Mutating an antibody Fv against thioredoxin

The target is thioredoxin from unclassified Candidatus Fermentibacteria: MALRKISGKELPAVTAVTDRFSLVDFSATWCGPCKMLHPVLEQVSGEMPDWDFYEIDIDQNQSEAAQYGIRGVPTLIVFKGGKEIDRLVGFRDKPSLLTQLQAIAFSAP

The starting Fv, with its heavy chain (HC) and light chain (LC) each numbered sequentially: VH: QVQLQESGPGLVKPSETLSLTCTVSGYIDDEDDYWNWIRQPFGKGLEWMGYINYDGNTLFNPSLKNRVTISRDTSKNQFSLKLSSVTAADTAVYYCARWDPDVGFAYWGQGTTVTVSS VL: DIQMTQSPSSLSASVGDRVTITCRASQDIYNDVNWYQQKPGKAPKLLIYYANKLQSGVPSRFSGSGSGTDYTFTISSLQPEDIATYFCQQGGFMPSTFGGGTKLEIK

Backbone model:
């Protein structure tokens, strides 16, 4: 239930799972809001054990960040079955993030 | 605590390469080291040019169309800017600056003026 | 790119006045806004970060506020040493971008 750091090469494999949602946090060490979001994601991951949570550093994975159109950080992309379901840009607190992720899961095809 | 100082030629001819060096002194935390070049044409605003980070990764402003190279020499605590194919539009004050993730650009060099002229 | 539209471009005010400068971002920037003071011939100095947080050593007459796309920088009581140009900056989207600046003068 912890936020797991991955490389861009790992992203296709970890997000291809068809029976679980995955959240990928695209972040950077220069990003103050990303630092604020990290403990929020740790708490949310503990409360959503049926989801997988990942973090990817955009400076170390610039080609993958470009492929997913990452222009601002933090950007959270929700995947299921290898498909992007939705994305959220910018910081939000734990109650807001929980509500938004639950709505995404409820509305997913 | 951290001090930055720009150095390099103040006059560059059109079509040549502008080359500047920033020397860094004081406390250095490699994990937080995002070293930037920012320029300011006279009477105009600031333009972020790019950075080099602690791992040597670089990112450049797309508006500069691949004319920018930023490199570092960790043995000398220096990082450098090269801007190719300069024109009069590249005449500006050039700053080196450190980006701190918690606060932003808290540390700047004093700036160096570069004039592009025949 | 995120456009930061700063207004006014220049401003003249008296000592003791309340001064307000605005920045509008071309999209939501999630409070990742900094404000800088630049005196003639000097590098910019950071005053406010993350929309409303005061940098260490900066007088409390300086403040920031706003959310979404609209951000405000305020000097509660203008002092003679506040003659400068002021810039906003967004830091969360690459490339990082600055407002056009506001030149502040004392009448």
């Amino acid at each position: 239930m912890a936020l797991r750091k991955i490389s861009g090469k790992e992203l296709p494999a970890v997000t291809a799972v068809t029976d679980r949602f995955s959240l990928v946090d695209f972040s950077a060490t220069w990003c103050g809001p990303c630092k604020m979001l990290h403990p929020v994601l740790e708490q949310v991951s503990g409360e959503m054990p049926d989801w997988d949570f990942y973090e990817i550093d955009i400076d170390q994975n610039q080609s993958e960040a470009a492929q997913y159109g990452i222009r601002g950080v933090p950007t959270l992309i929700v995947f299921k079955g290898g498909k992007e379901i939705d994305r959220l840009v910018g910081f939000r607190d734990k109650p807001s993030l929980l509500t938004q992720l639950q709505a995404i899961a409820f509305s997913a095809p | 605590q951290v001090q930055l100082q720009e150095s390099g030629p103040g006059l560059v001819k059109p079509s040549e390469t502008l080359s500047l060096t920033c020397t860094v002194s004081g406390y250095i935390d490699d994990e937080d080291d995002y070293w930037n070049w920012i320029r300011q044409p006279f009477g105009k605003g600031l333009e972020w040019m790019g950075y080099i980070n602690y791992d040597g990764n670089t990112l450049f402003n797309p508006s500069l169309k691949n004319r920018v190279t930023i490199s570092r020499d960790t043995s000398k605590n220096q990082f450098s800017l090269k801007l190719s194919s300069v024109t009069a539009a590249d005449t500006a004050v050039y700053y080196c600056a450190r980006w701190d993730p918690d606060v932003g650009f808290a540390y700047w060099g004093q700036g160096t003026t570069v004039t592009v002229s025949s | 790119d995120i456009q930061m539209t700063q207004s006014p471009s220049s401003l003249s005010a008296s000592v003791g006045d309340r001064v307000t400068i605005t920045c509008r971002a071309s999209q939501d920037i999630y409070n990742d806004v900094n404000w800088y003071q630049q005196k003639p011939g000097k590098a910019p100095k950071l005053l406010i970060y993350y929309a409303n947080k005061l940098q260490s050593g900066v007088p409390s007459r300086f403040s920031g506020s706003g959310s979404g796309t609209d951000y405000t920088f305020t000097i509660s009581s203008l002092q003679p040493e506040d003659i400068a140009t002021y810039f906003c900056q967004q830091g969360g989207f690459m490339p990082s971008t600055f407002g056009g600046g506001t030149k502040l003068e004392i009448k």

All structures and binding outcomes described here are computed, and none has been measured.

1. The first design makes LC M94L, and computed binding goes up. Leucine takes over both of methionine's roles in CDR-L3, lying against target W30 and forming a main-chain hydrogen bond with target R71. A salt bridge also appears between LC D1 and that arginine. The less flexible leucine may simply fit the tryptophan better. This design becomes the parent.

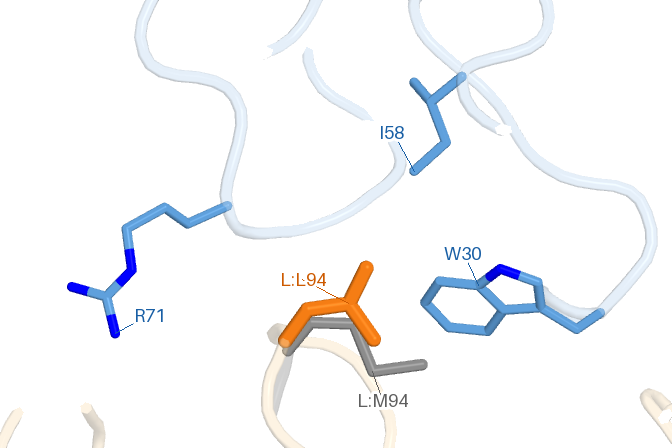
LC M94L near target W30, I58 and R71, with the old side chain in gray, the new one in orange and target residues in blue. These views use one predicted model apiece and draw its polar contacts as dashes; the description keeps to bonds found in a majority of the models.

2. With HC D102G and LC G91E, predicted binding is much weaker. In the parent, HC D102 of CDR-H3 forms a salt bridge with target K35, and LC G91 of CDR-L3 just grazes target W30. The mutant cannot be placed reliably on the target, so there are no new contacts to explain the drop.

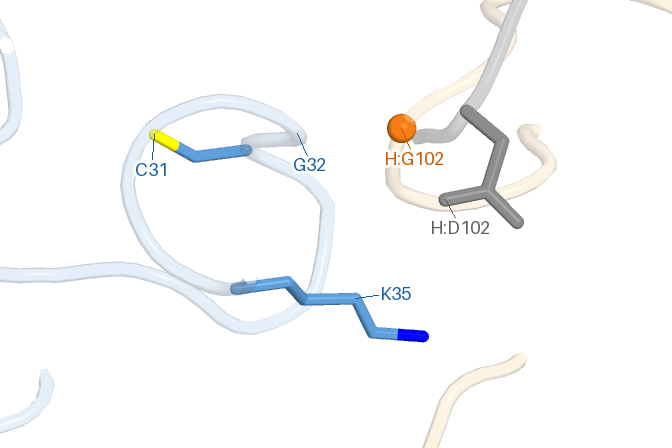
HC D102G beside target C31, G32 and K35.

3. HC I28F and HC N57I come together, and the modelled interface improves. In CDR-H2, isoleucine keeps asparagine's contact with target D59 and extends it to Q60, although HC D55 loses its hydrogen bond to that glutamine. HC position 28 makes no lasting target contact with either side chain. The wider packing is a plausible cause, but an indirect effect through CDR-H1 is also possible. Both mutations are kept.

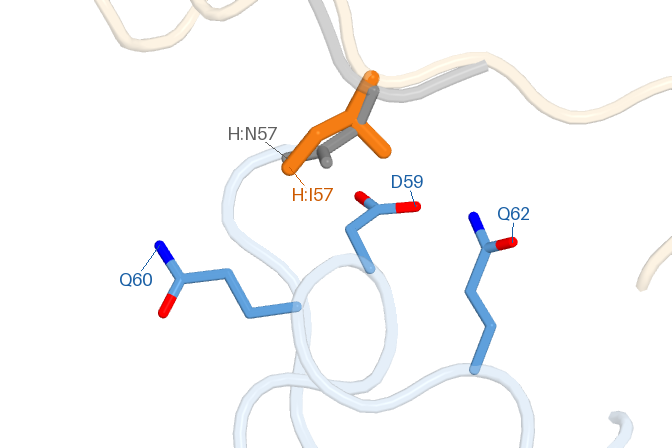
HC N57I with target D59, Q60 and Q62.

4. Pairing HC D32P with LC G92I leaves computed binding about the same. Proline gives up a CDR-H1 salt bridge to target K35 and rests against target T29. Meanwhile HC E31 picks up the lysine and HC Y54 hydrogen-bonds to the threonine, which may compensate. LC I92 retains glycine's main-chain bond to target V73. The parent stays.

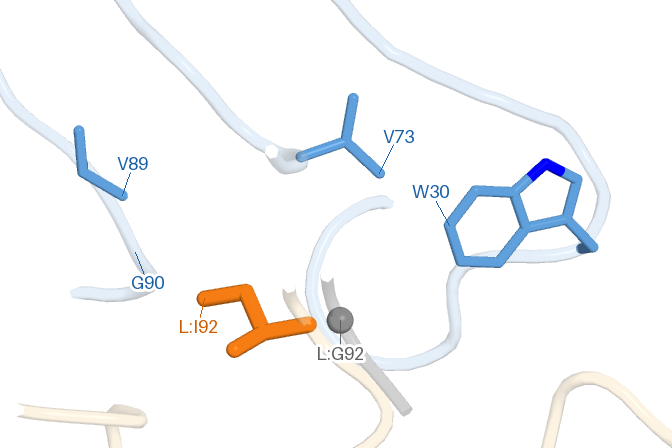
LC G92I among target W30, V73, V89 and G90.

5. HC D102T on its own is level with the parent by the score. Threonine loses the salt bridge to target K35 and finds no stable partner on the target, while HC D55 regains its hydrogen bond to target Q60. The bridge thus looks dispensable, as charge pairs exposed to water often are. The mutation is not carried forward.

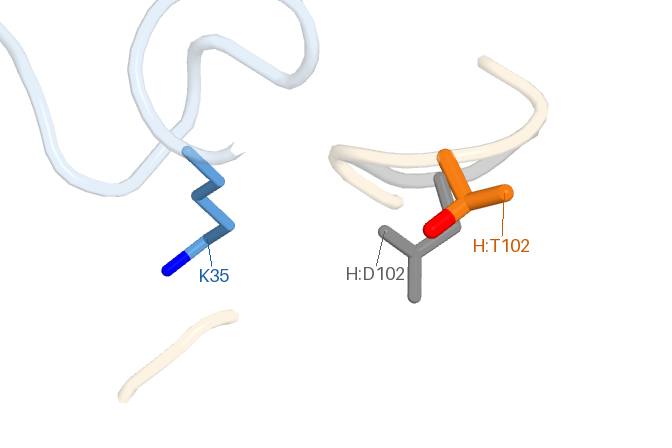
HC D102T and target K35.

6. The next design combines LC Y30V and LC F93L, and the modelled interface deteriorates sharply. The CDR-L1 tyrosine covers target V89 and G90, whereas valine only brushes target F91. LC F93 spans target R71, G72 and V89, of which leucine keeps just G72. HC Y34 also lets go of target D59, and LC L94 loses its backbone bond to target R71. Smaller side chains probably leave this surface poorly covered, and neither is kept.

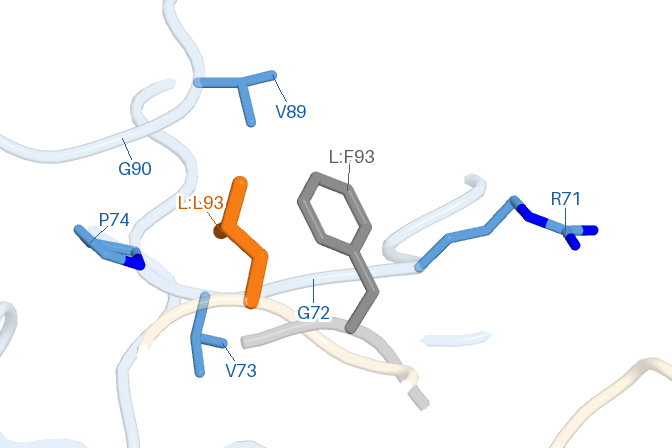
LC F93L facing target R71, G72, V89 and G90.

7. HC Y34V, LC Y30F and LC G92F together give stronger predicted binding. Where glycine offers only a backbone bond to target V73, LC F92 lays a ring across target G72, V73, V89 and G90. Glycines leave the main chain exposed, and with nearby valines they make a good seat for a flat, nonpolar group. LC F30 still covers target V89 and G90. HC V34 keeps target W30 but gives up tyrosine's hydrogen bonds and packing with T29 and D59. The HC D102 salt bridge goes too, as does the contact of LC F93 with target G72. The new ring may outweigh these losses, though its effect is not isolated. All three mutations enter the parent.

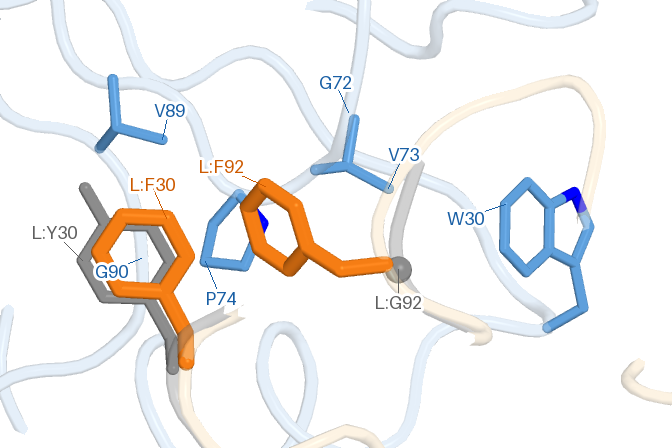
LC G92F and LC Y30F with target G72, V73, V89 and G90.

8. On adding HC Y51F, HC T58L and LC F92Y, computed binding goes down steeply. Without the hydroxyl, HC F51 still touches target W30 but loses the hydrogen bonds to W30 and D59. HC L58 preserves the backbone bond to target Q62. LC Y92 trades contact with target V89 for hydrogen bonds to T75 and the backbone of P74 and G90. These new bonds may not repay the cost of burying one hydroxyl and removing another. The parent stands.

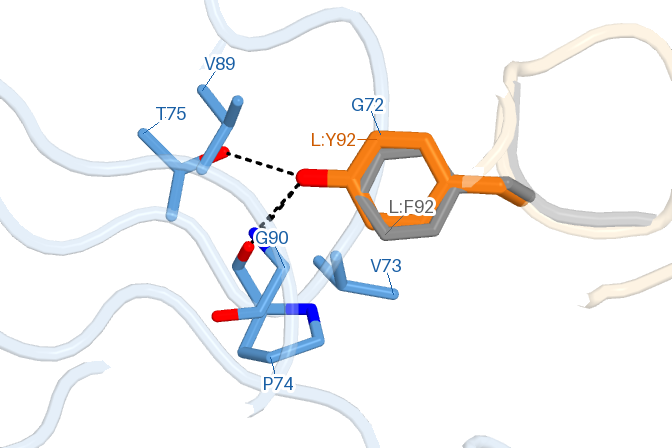
LC F92Y near target P74, T75, V89 and G90.

9. A design carrying LC F93S and LC L94V is inferior by the score. Serine replaces the ring's packing against target R71 with a hydrogen bond to its backbone. Valine still meets target W30 but lacks leucine's main-chain bond to R71. Next door, LC F92 gains a backbone bond to target V73 and slips off G90, suggesting that CDR-L3 settles differently. Both mutations are dropped.

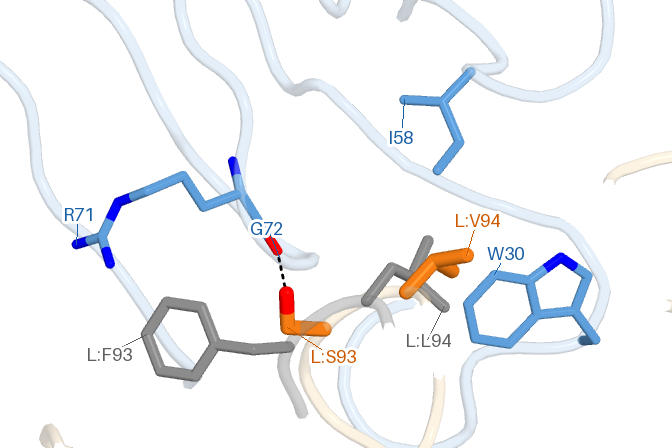
LC L94V and LC F93S beside target W30, I58, R71 and G72.

10. With LC F92W, LC F93I and LC L94Y, the modelled interface deteriorates badly. Tryptophan reaches target P74 at the expense of G90, and isoleucine stays against target R71. Tyrosine keeps the contact with target W30 but loses the main-chain bond to R71. The larger rings may push the loop out of position. The parent is unchanged.

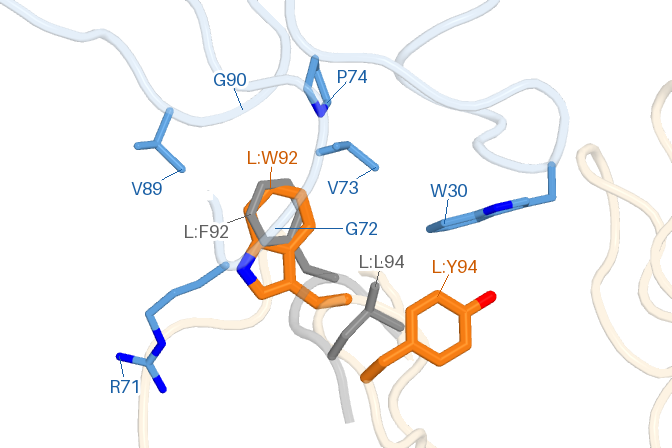
LC F92W and LC L94Y with target W30, R71, P74 and G90.

11. Predicted binding is stronger with LC F93Y and LC S96F. Serine has no persistent target contact, whereas LC F96 joins the side chains around target W30. LC Y93 holds target R71 and adds G72. LC Q27 loses a hydrogen bond to target R71, and LC Y50 leaves target P33, so fuller enclosure of the tryptophan and broader loop contact seem to be worth more. The pair is carried forward.

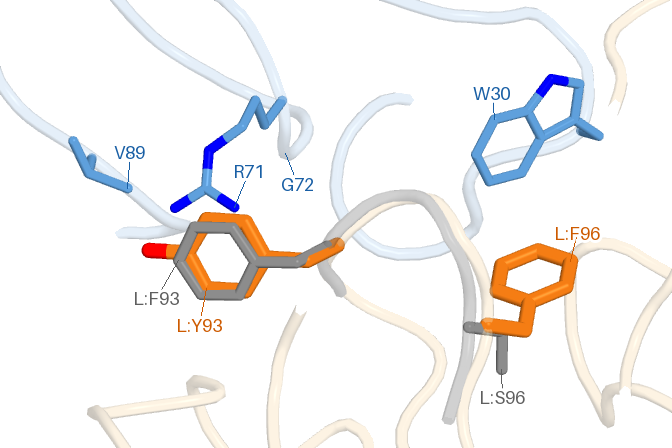
LC F93Y and LC S96F alongside target W30, R71, G72 and V89.

12. Combining the reversion LC Y93F with LC L94R sends computed binding far down. Phenylalanine touches the same residues as tyrosine. Arginine keeps leucine's contacts and even adds a salt bridge to target D59, while HC I57 loses target Q60. The contacts hardly explain so large a fall, though stripping water from a charge beside target W30 could be costly. Neither mutation is retained.

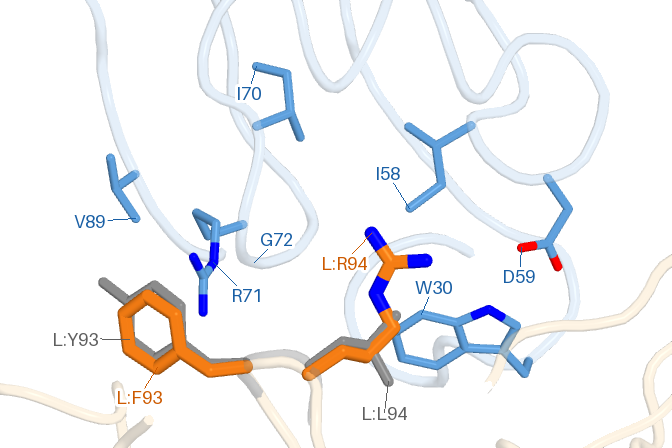
LC L94R and LC Y93F near target W30, D59, R71 and G72.

13. HC E31L, HC V34F and LC L94V yield a design that is far inferior by the score. HC position 31 only skims target T29 before and after, while HC F34 adds target T29 to its contact with W30. LC V94 stays on target W30 and this time keeps the backbone bond to R71. HC P101 loses contact with target K35 as HC D102 regains it. No clear cause emerges from these changes, and the parent remains.

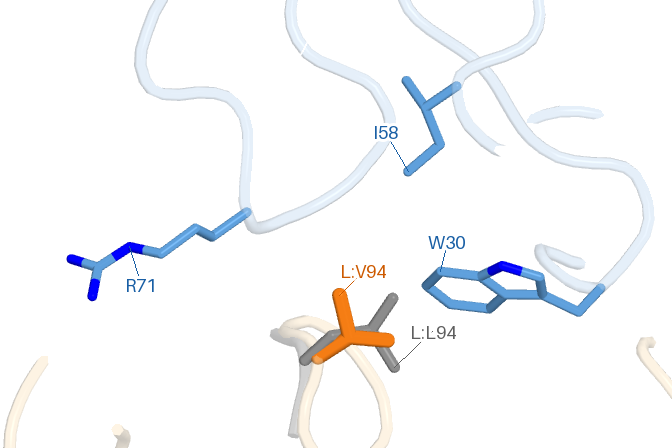
LC L94V with target W30, I58 and R71.

14. After HC Y51S, HC I57G and LC Y93D, predicted binding is far weaker. Both shortened CDR-H2 residues disengage, giving up their hold on target W30, D59 and Q60. LC D93 remains against target R71 and G72 without forming a salt bridge. The backbone bonds from HC T58 to target Q62 and from LC L94 to target R71 also vanish. New contacts, including HC L59 against target D59, apparently cannot compensate, and the design is set aside.

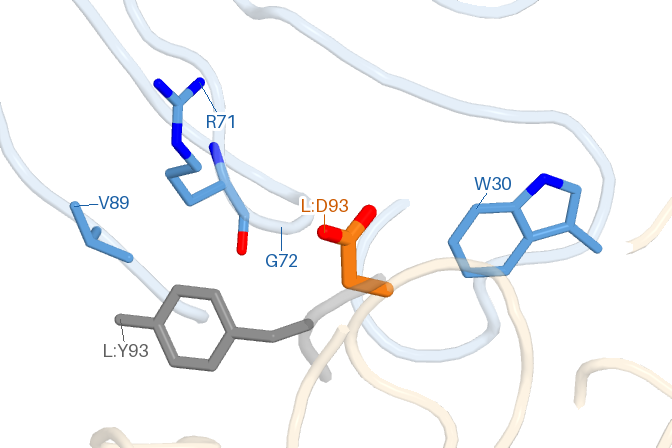
LC Y93D beside target W30, R71, G72 and V89.

15. HC V34T with HC I57R makes the modelled interface deteriorate greatly. Threonine still touches target W30, and arginine still lies along target D59 and Q60, with no salt bridge. The contacts therefore say little about the loss. Both mutations put polar groups where nonpolar ones pack, which may carry a desolvation penalty. The parent is kept.

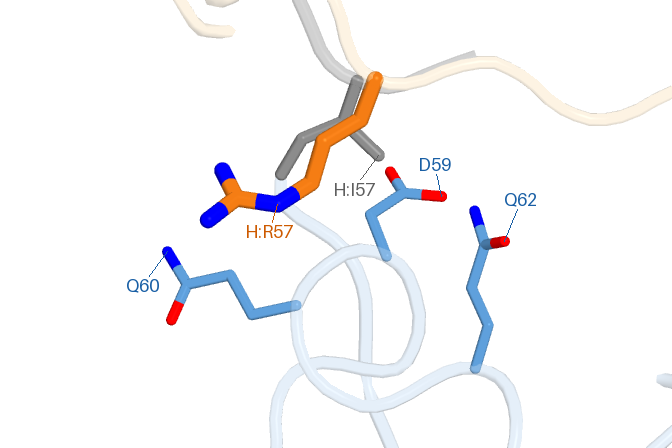
HC I57R next to target D59, Q60 and Q62.

16. With HC Y51T alone, computed binding goes down a long way. Tyrosine both packs against and hydrogen-bonds to target W30 and D59, whereas threonine holds neither. HC D102 recovers its salt bridge and LC F92 reaches target P74, but these do not make up the difference. This single mutation points directly to the tyrosine's importance and is not adopted.

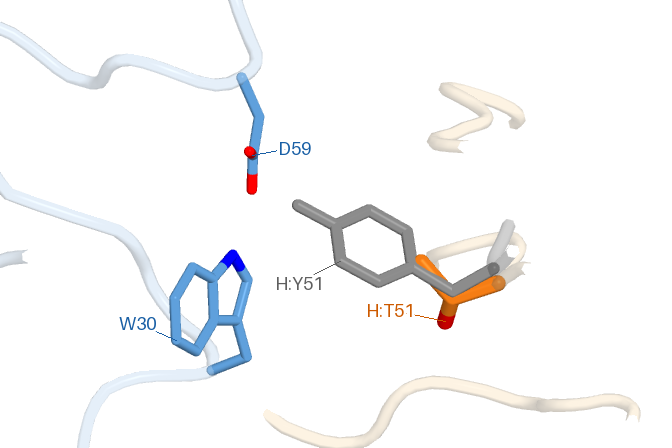
HC Y51T with target W30 and D59.

The best overall is design 11, with a confidently modelled interface and much stronger predicted binding than the start. It carries HC I28F, Y34V and N57I, together with LC Y30F, G92F, F93Y, M94L and S96F.

Its sequence is: VH: QVQLQESGPGLVKPSETLSLTCTVSGYFDDEDDVWNWIRQPFGKGLEWMGYINYDGITLFNPSLKNRVTISRDTSKNQFSLKLSSVTAADTAVYYCARWDPDVGFAYWGQGTTVTVSS VL: DIQMTQSPSSLSASVGDRVTITCRASQDIFNDVNWYQQKPGKAPKLLIYYANKLQSGVPSRFSGSGSGTDYTFTISSLQPEDIATYFCQQGFYLPFTFGGGTKLEIK

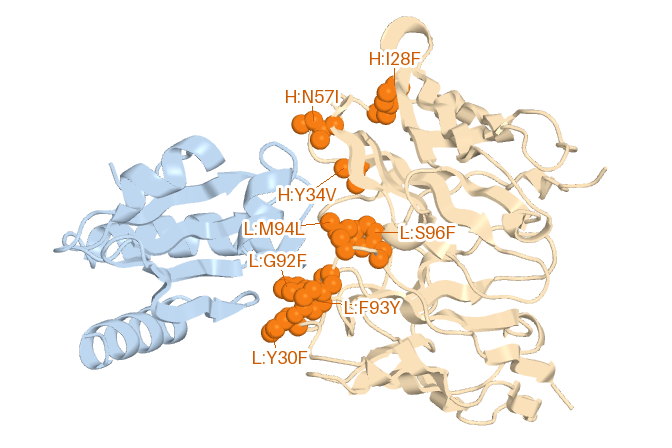
The final complex, with the target in pale blue, the binder in pale orange and side chains that differ from the start as orange spheres.

The predictions favor a binder that encloses target W30 in aromatic and aliphatic side chains: HC V34, Y51, W99 and P101, with LC L94 and F96. The most direct evidence is for tyrosine at HC 51, which reaches both target W30 and D59, and for leucine at LC 94. They also favor rings at LC 30, 92 and 93, here two phenylalanines and a tyrosine, over target R71 to V73, V89 and G90, and a nonpolar isoleucine at HC 57 against target D59 and Q60. Those preferences rest on combined mutations. Backbone hydrogen bonds complete the interface, joining LC F92 to target V73, LC L94 to target R71, HC P101 to target G32 and HC T58 to target Q62.

The modelled results argue against shortening HC Y51 and, less directly, against removing its hydroxyl, replacing LC L94, shrinking the rings at LC 30 and 93, enlarging LC F92, or making HC V34 and I57 polar. Individual salt bridges to target K35 appear expendable, and added polar contacts do not reliably help. Close nonpolar fit around the tryptophan and the neighboring loop, with the backbone pairing preserved, is what the predictions reward most.